Nanobody mutations against a cytoplasmic protein from Salmonella enterica

The target, a Salmonella enterica cytoplasmic protein: MCRGLQEQGDDLTLPRAIDYYATLPTEVAARDLAQDIAALPYGITLVSIRMNDPQQGFMASFISTDAPQQWHMTEITCQLTDLAEKHGGSFDGWGAPVVQA

The starting nanobody, numbered sequentially along the chain: QVQLQESGGGLVQAGGSLTLSCAVSGLTVRNATVGWFRQAPGKEREFVAAINALGGRTYYTDSVKGRFTISRDNAKNTVFLQMNSLKPEDTAVYYCAATGREFEGRRWHESWFDYWGQGTQVTVSS

All structures, and all gains or losses in binding, are computed rather than measured.

Q: Would R101I+E104W+S111Y, all in the nanobody's CDR3, tighten or loosen its grip on the target?

A: Loosen it greatly, by prediction, so the starting design remains the baseline. I101 still lies against target A96 and P97 but loses arginine's salt bridge to target D19 and hydrogen bond to the target G95 backbone. W104 adds contact with target E7 and G95, and Y111 settles against target M59. The lost polar bonds may outweigh this packing, though no mutation is tested alone.

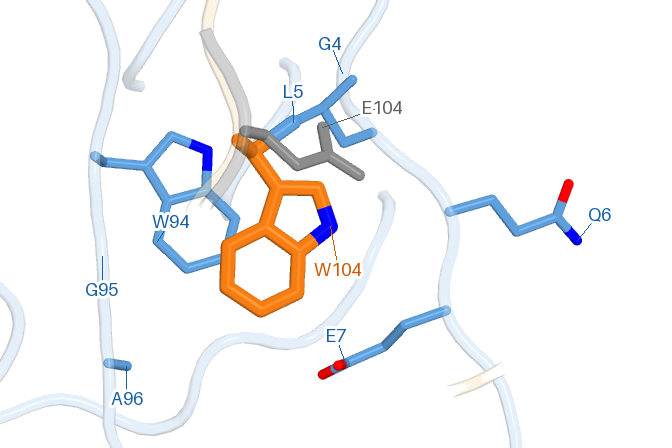
E104W near target L5, E7 and W94, with the old side chain gray, the new one orange and target residues blue. Only one of the repeated predictions is pictured each time, with dashes for its possible hydrogen bonds; the description keeps to bonds found in a majority of the models.

Q: Does the R57V+R101F+R106W mutant bind the target less well than the baseline?

A: Yes, it is predicted to bind less well. W106 gains contact with target F91, D92 and G93, while CDR2 position 57 stays peripheral. Like isoleucine, F101 gives up the bonds to target D19 and G95, a plausible cause of the decline.

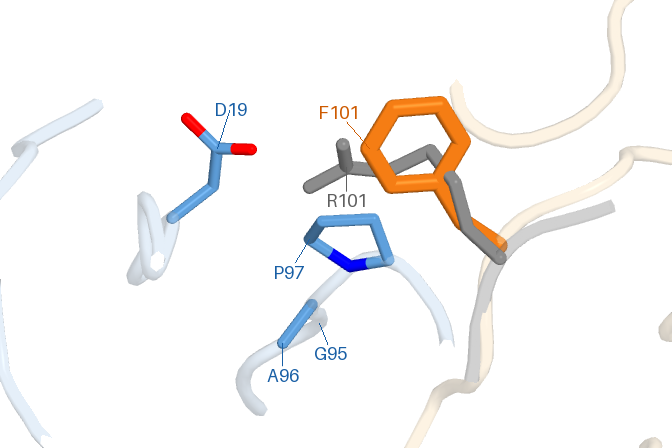
R101F beside target D19, G95, A96 and P97.

Q: Is it true that H109Y in CDR3 would leave binding unaffected?

A: No, predicted binding drops. Tyrosine keeps histidine's contacts with target M59 and D92 and adds a hydrogen bond to target T23. However, binder R107 loses its salt bridge to target D92, so the larger ring may unsettle its surroundings.

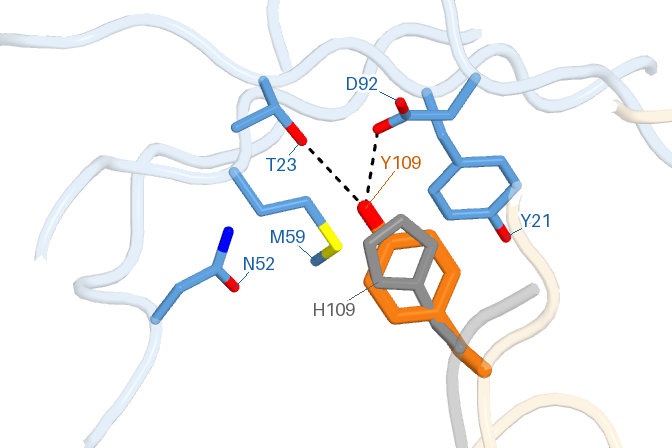
H109Y among target T23, M59 and D92.

Q: Would L54I+E102Y+E104D strengthen or weaken the hold on the target?

A: Strengthen it, by prediction, and this mutant becomes the baseline. In CDR2, residue 54 trades contact with target V98 for target D10. In CDR3, Y102 and D104 preserve the backbone hydrogen bonds to target A96 and W94, respectively. Removing a negative charge at 102 may suit this acidic target, but the contacts single out no mutation.

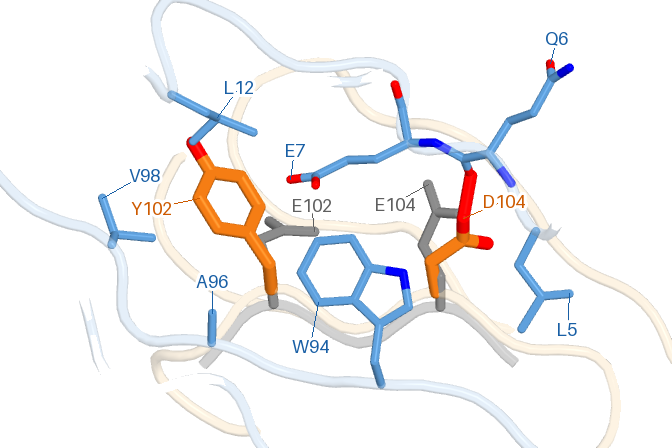
E104D and E102Y near target L5, L12, W94 and A96.

Q: Does H109Y, made on this new baseline, leave the nanobody binding less well?

A: Yes, modelled binding is weaker again. Y109 forms the same bond to target T23, and binder I54 and R106 pick up contacts near the target's N-terminus, but binder W112 loses touch with target G93. An added hydrogen bond evidently need not bring a net gain.

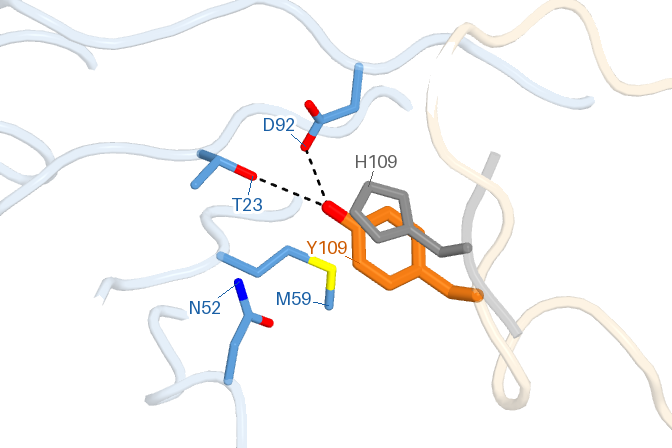
H109Y with target T23, N52, M59 and D92.

Q: Is it true that G55D+G100R+R101W+H109Y would make no difference to binding?

A: No, predicted binding rises, and all four mutations enter the baseline. In CDR3, R100 forms a backbone hydrogen bond with target V98, which glycine only grazes. W101 gives up arginine's polar bonds, but its broad ring covers target G95, A96 and P97 and still reaches D19. D55 in CDR2 has no lasting contact, Y109 holds target M59 and D92, and binder W112 loses target G93. Since H109Y alone is unfavorable twice, the gain probably comes from the other mutations or from the combination.

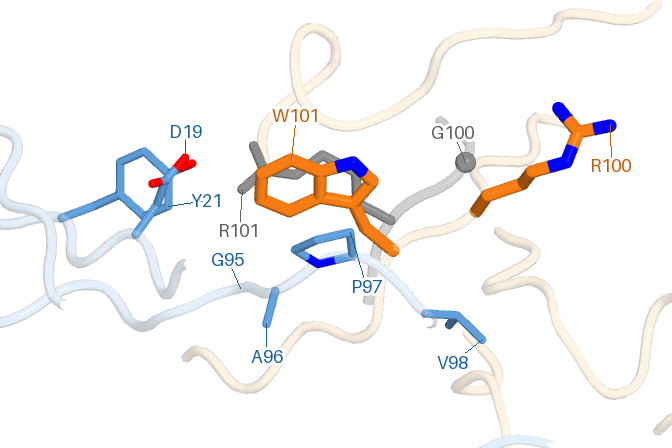
R101W and G100R alongside target D19 and G95 through V98.

Q: Would A53Y+R57K+R107Y+W112F tighten or loosen the grip?

A: Loosen it sharply, as modelled. Y53 in CDR2 gains a hydrogen bond to target D10, while K57 finds no stable partner. In CDR3, Y107 all but leaves target D92, F112 loses tryptophan's contact with target Y21, and binder Y109 no longer rests against target D92. Binder I54 and Y102 also shed contacts, and these combined losses likely outweigh the new bond.

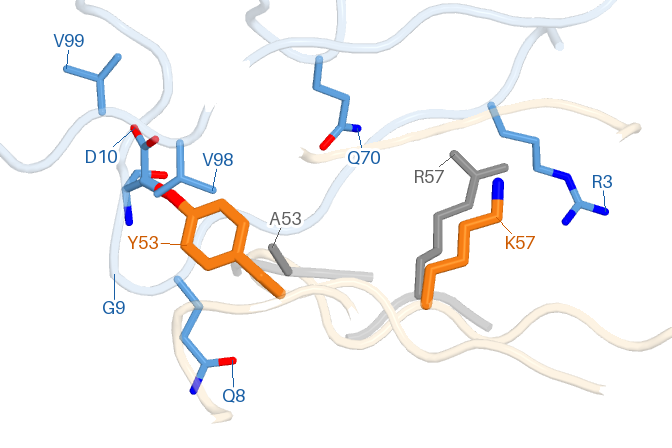
A53Y and R57K near target D10, Q70 and V98.

Q: Does the R106M mutant bind less well than the baseline?

A: No, it is expected to bind about as well, and the baseline stands. Methionine loses arginine's packing against target D92 but keeps the backbone hydrogen bond to it. That bond needs no particular side chain, which may explain the tolerance.

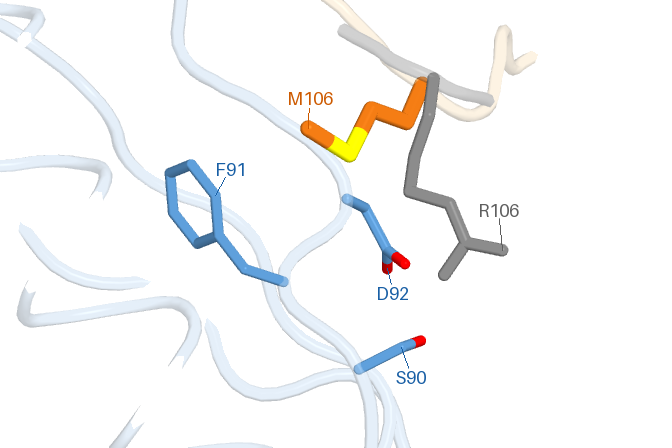
R106M beside target S90, F91 and D92.

Q: Is it true that R30G+R100I+G105R would leave binding unchanged?

A: No, computed binding falls steeply. Position 30 in CDR1 is marginal before and after, and I100 keeps the backbone bond to target V98. R105 presses against target G93 where glycine hardly touches, while binder R107 loses its hold on target D92 and binder Y109 leaves target M59. A long side chain at 105 may distort this part of CDR3.

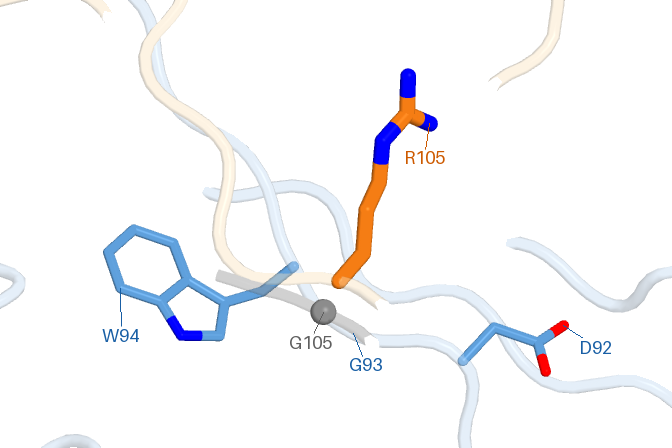
G105R next to target D92, G93 and W94.

Q: Would R107I firm up or relax the hold on the target?

A: Likely neither, according to the prediction, and it is not carried forward. Isoleucine still leans on target D92, although the backbone hydrogen bond disappears. Neither that bond nor the positive charge seems essential while the neighboring contacts hold.

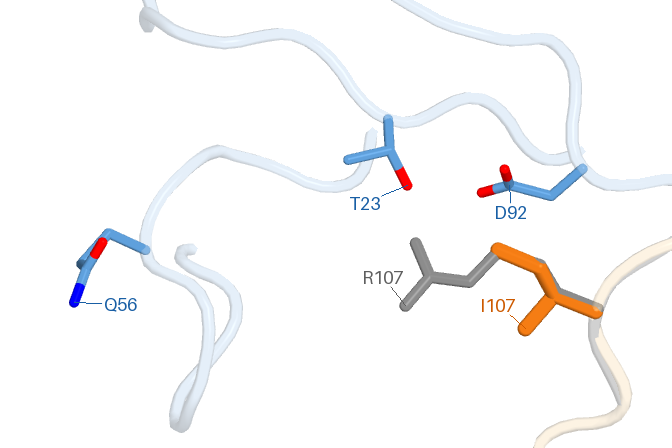
R107I with target T23, Q56 and D92.

Q: Does the I54T+Y102H+F103A+D104Y mutant bind more weakly than the baseline?

A: Yes, far more weakly in the model, and the nanobody shifts on the target. T54 loses isoleucine's contacts with target D10, L12 and V98. H102 bonds to target D10 but leaves target L12 and W94, A103 only brushes target G95, and Y104 adds contact with target G4. Shrinking three side chains probably removes too much nonpolar surface.

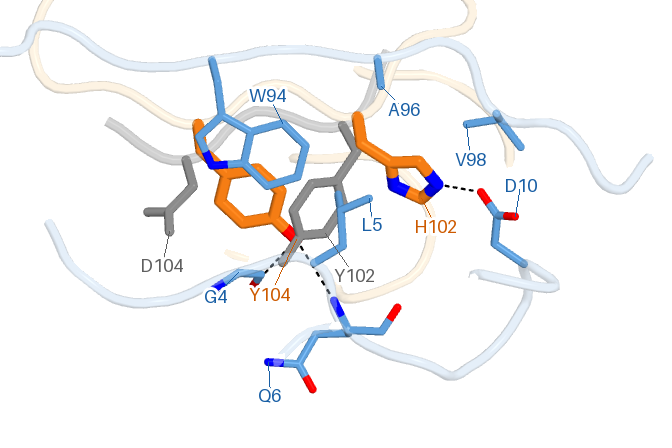
Y102H and D104Y near target G4, D10, W94 and A96.

Q: Is it true that F103M would leave binding unaffected?

A: Yes, predicted binding is essentially the same, and the baseline keeps F103. Methionine lies against target G95 as phenylalanine does. Glycine leaves the target backbone exposed, and a flexible nonpolar chain apparently covers it as well as a ring.

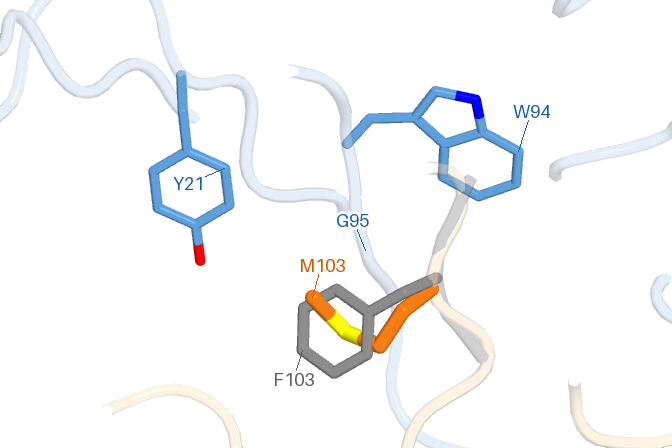
F103M beside target Y21, W94 and G95.

Q: Would W101I tighten or loosen the grip?

A: Loosen it, by prediction. Isoleucine retains target G95, A96 and P97 but falls short of target D19, and binder Y109 loses its packing against target D92. This lone mutation supports the idea that residue 101 should reach the aspartate, as arginine and tryptophan both do.

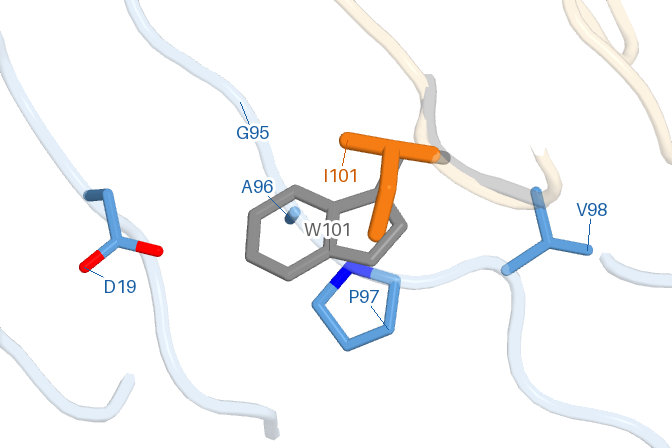
W101I among target D19, G95, A96 and P97.

Q: Does the G105S mutant bind less well than the baseline?

A: No, about as well in the model, and it is not kept. Serine bonds to the backbone of target D92. Binder R107 swaps its backbone bond to that residue for a salt bridge, and binder Y109 loses its hydrogen bond there. A small side chain seems to fit, with gains and losses roughly cancelling.

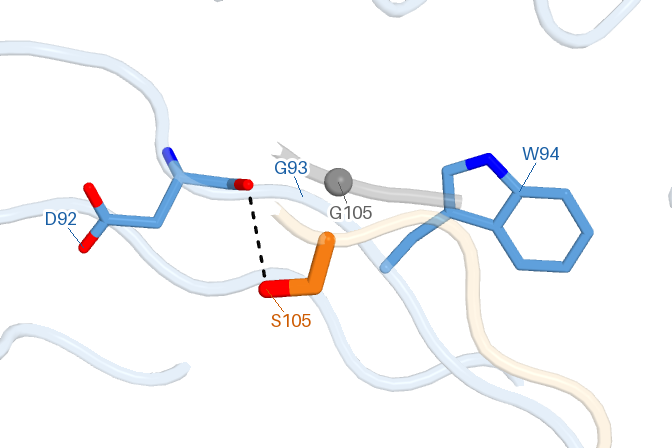
G105S next to target D92, G93 and W94.

Q: Is it true that W101V+D104W+W112L would have no effect on binding?

A: No, a large drop is predicted. V101 loses target D19 and P97, while L112 still meets target Y21. W104 spreads onto target T77, F91 and G93, the nanobody repositions, and binder I54 and Y102 both leave target L12. Too little bulk at 101 and too much at 104 may each contribute.

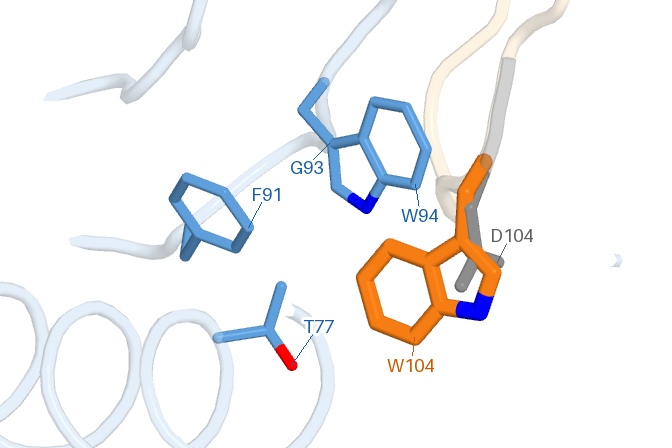
D104W with target T77, F91, G93 and W94.

Q: Would F103K strengthen or weaken the hold on the target?

A: Weaken it, as computed. Lysine gains a hydrogen bond to target Y21 but stops covering target G95. Given that methionine is tolerated, this position appears to need nonpolar bulk, for which a charged tip is a poor substitute.

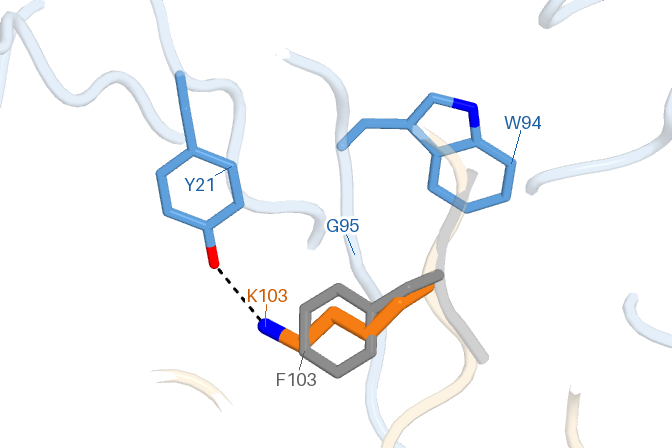
F103K near target Y21, W94 and G95.

Q: Does the N31F+R100M+D104L+R106M mutant bind less well than the baseline?

A: Yes, much less well, by prediction. F31 in CDR1 gains contact with target V98 and Q100, and the three mutated CDR3 residues keep their backbone bonds. Yet the nanobody shifts, binder I54 and Y102 lose target L12, and framework E44 approaches the like-charged target D53. R106M alone is neutral, so suspicion falls on the others or the combination.

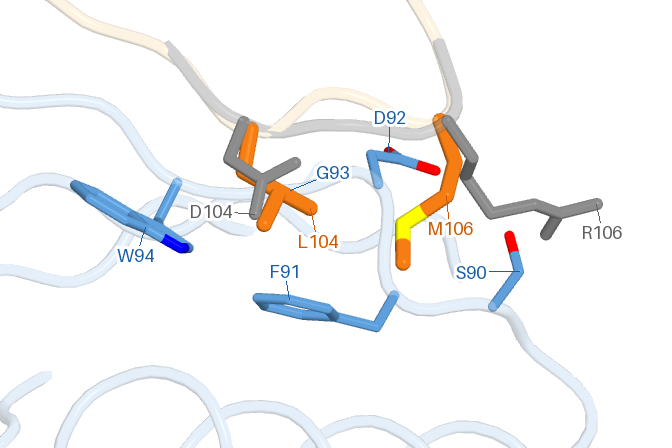
R106M and D104L along target F91 through W94.

Q: Is it true that R57S+Y102F+G105R would leave binding as it is?

A: No, modelled binding drops heavily. S57 makes no lasting contact, and F102 keeps target W94 and A96 but loses target L12. R105 gains contacts with target Y21, D92 and G93, while binder R106 and R107 both lose their backbone bonds to target D92. Arginine at 105 again appears to displace its neighbors, though it is never tested alone.

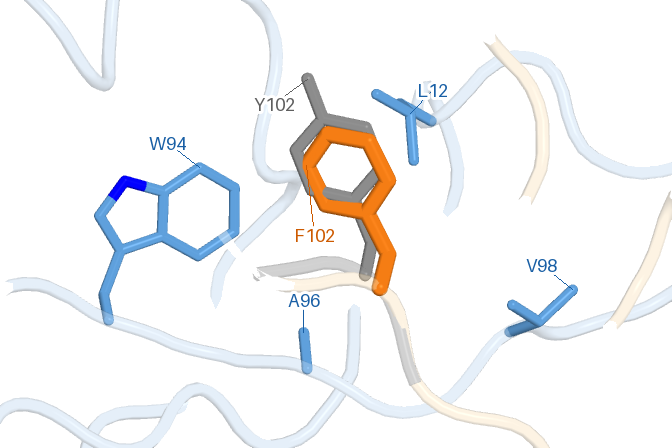
Y102F among target L12, W94, A96 and V98.

Q: Would N52T in CDR2 tighten or loosen the grip?

A: Tighten it, by prediction, and the mutation is kept. Neither asparagine nor threonine touches the target consistently. In CDR1, however, R30 gains a hydrogen bond to the backbone of target D10, and N31 settles against target V98. The effect is presumably indirect, perhaps through the way the loops sit together.

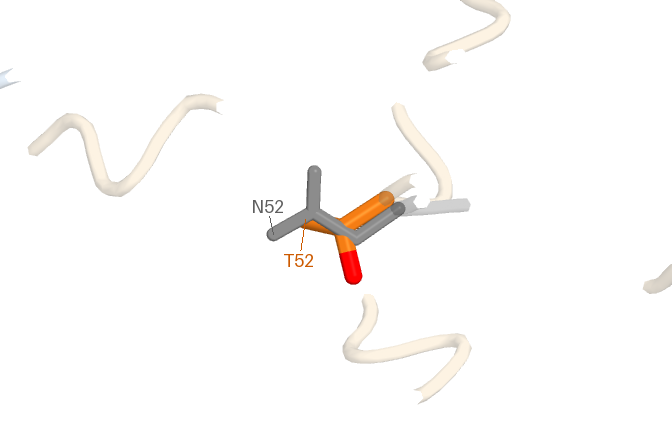
N52T, with no target residue near enough to be drawn.

The best design overall carries N52T+L54I+G55D+G100R+R101W+E102Y+E104D+H109Y and is predicted to bind far better than the start: QVQLQESGGGLVQAGGSLTLSCAVSGLTVRNATVGWFRQAPGKEREFVAAITAIDGRTYYTDSVKGRFTISRDNAKNTVFLQMNSLKPEDTAVYYCAATRWYFDGRRWYESWFDYWGQGTQVTVSS

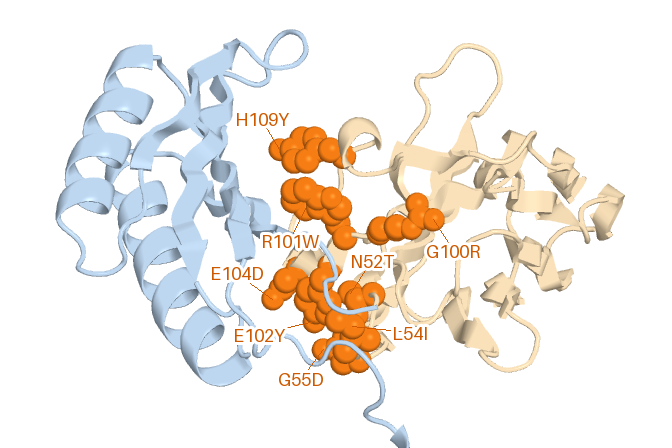
The final complex, with the target pale blue, the nanobody pale orange and side chains that differ from the start as orange spheres.

The predictions favor a CDR3 that runs along the target's D92 to V98 stretch, with binder positions 100, 102, 104 and 106 pairing backbone to backbone with target V98, A96, W94 and D92, respectively. Position 101 does best with a large side chain that reaches target D19, such as tryptophan, and 103 with phenylalanine or methionine over target G95. Binder I54 and Y102 against target L12, D104 against target W94, Y109 against target M59 and D92, and W112 against target Y21 complete the core, although none is shown to help by itself. Threonine at 52 appears to assist from outside the interface, while 106 tolerates methionine and 107 isoleucine.

The predictions disfavor smaller nonpolar residues at 101 and lysine at 103. With less certainty, because the mutations come in groups, they also disfavor bulky hydrophobic residues at 104, smaller ones at 112, and arginine at 105, where glycine or serine fits. Across these mutants, new contacts seldom compensate for dislodging the existing ones around target L12, D19 and D92.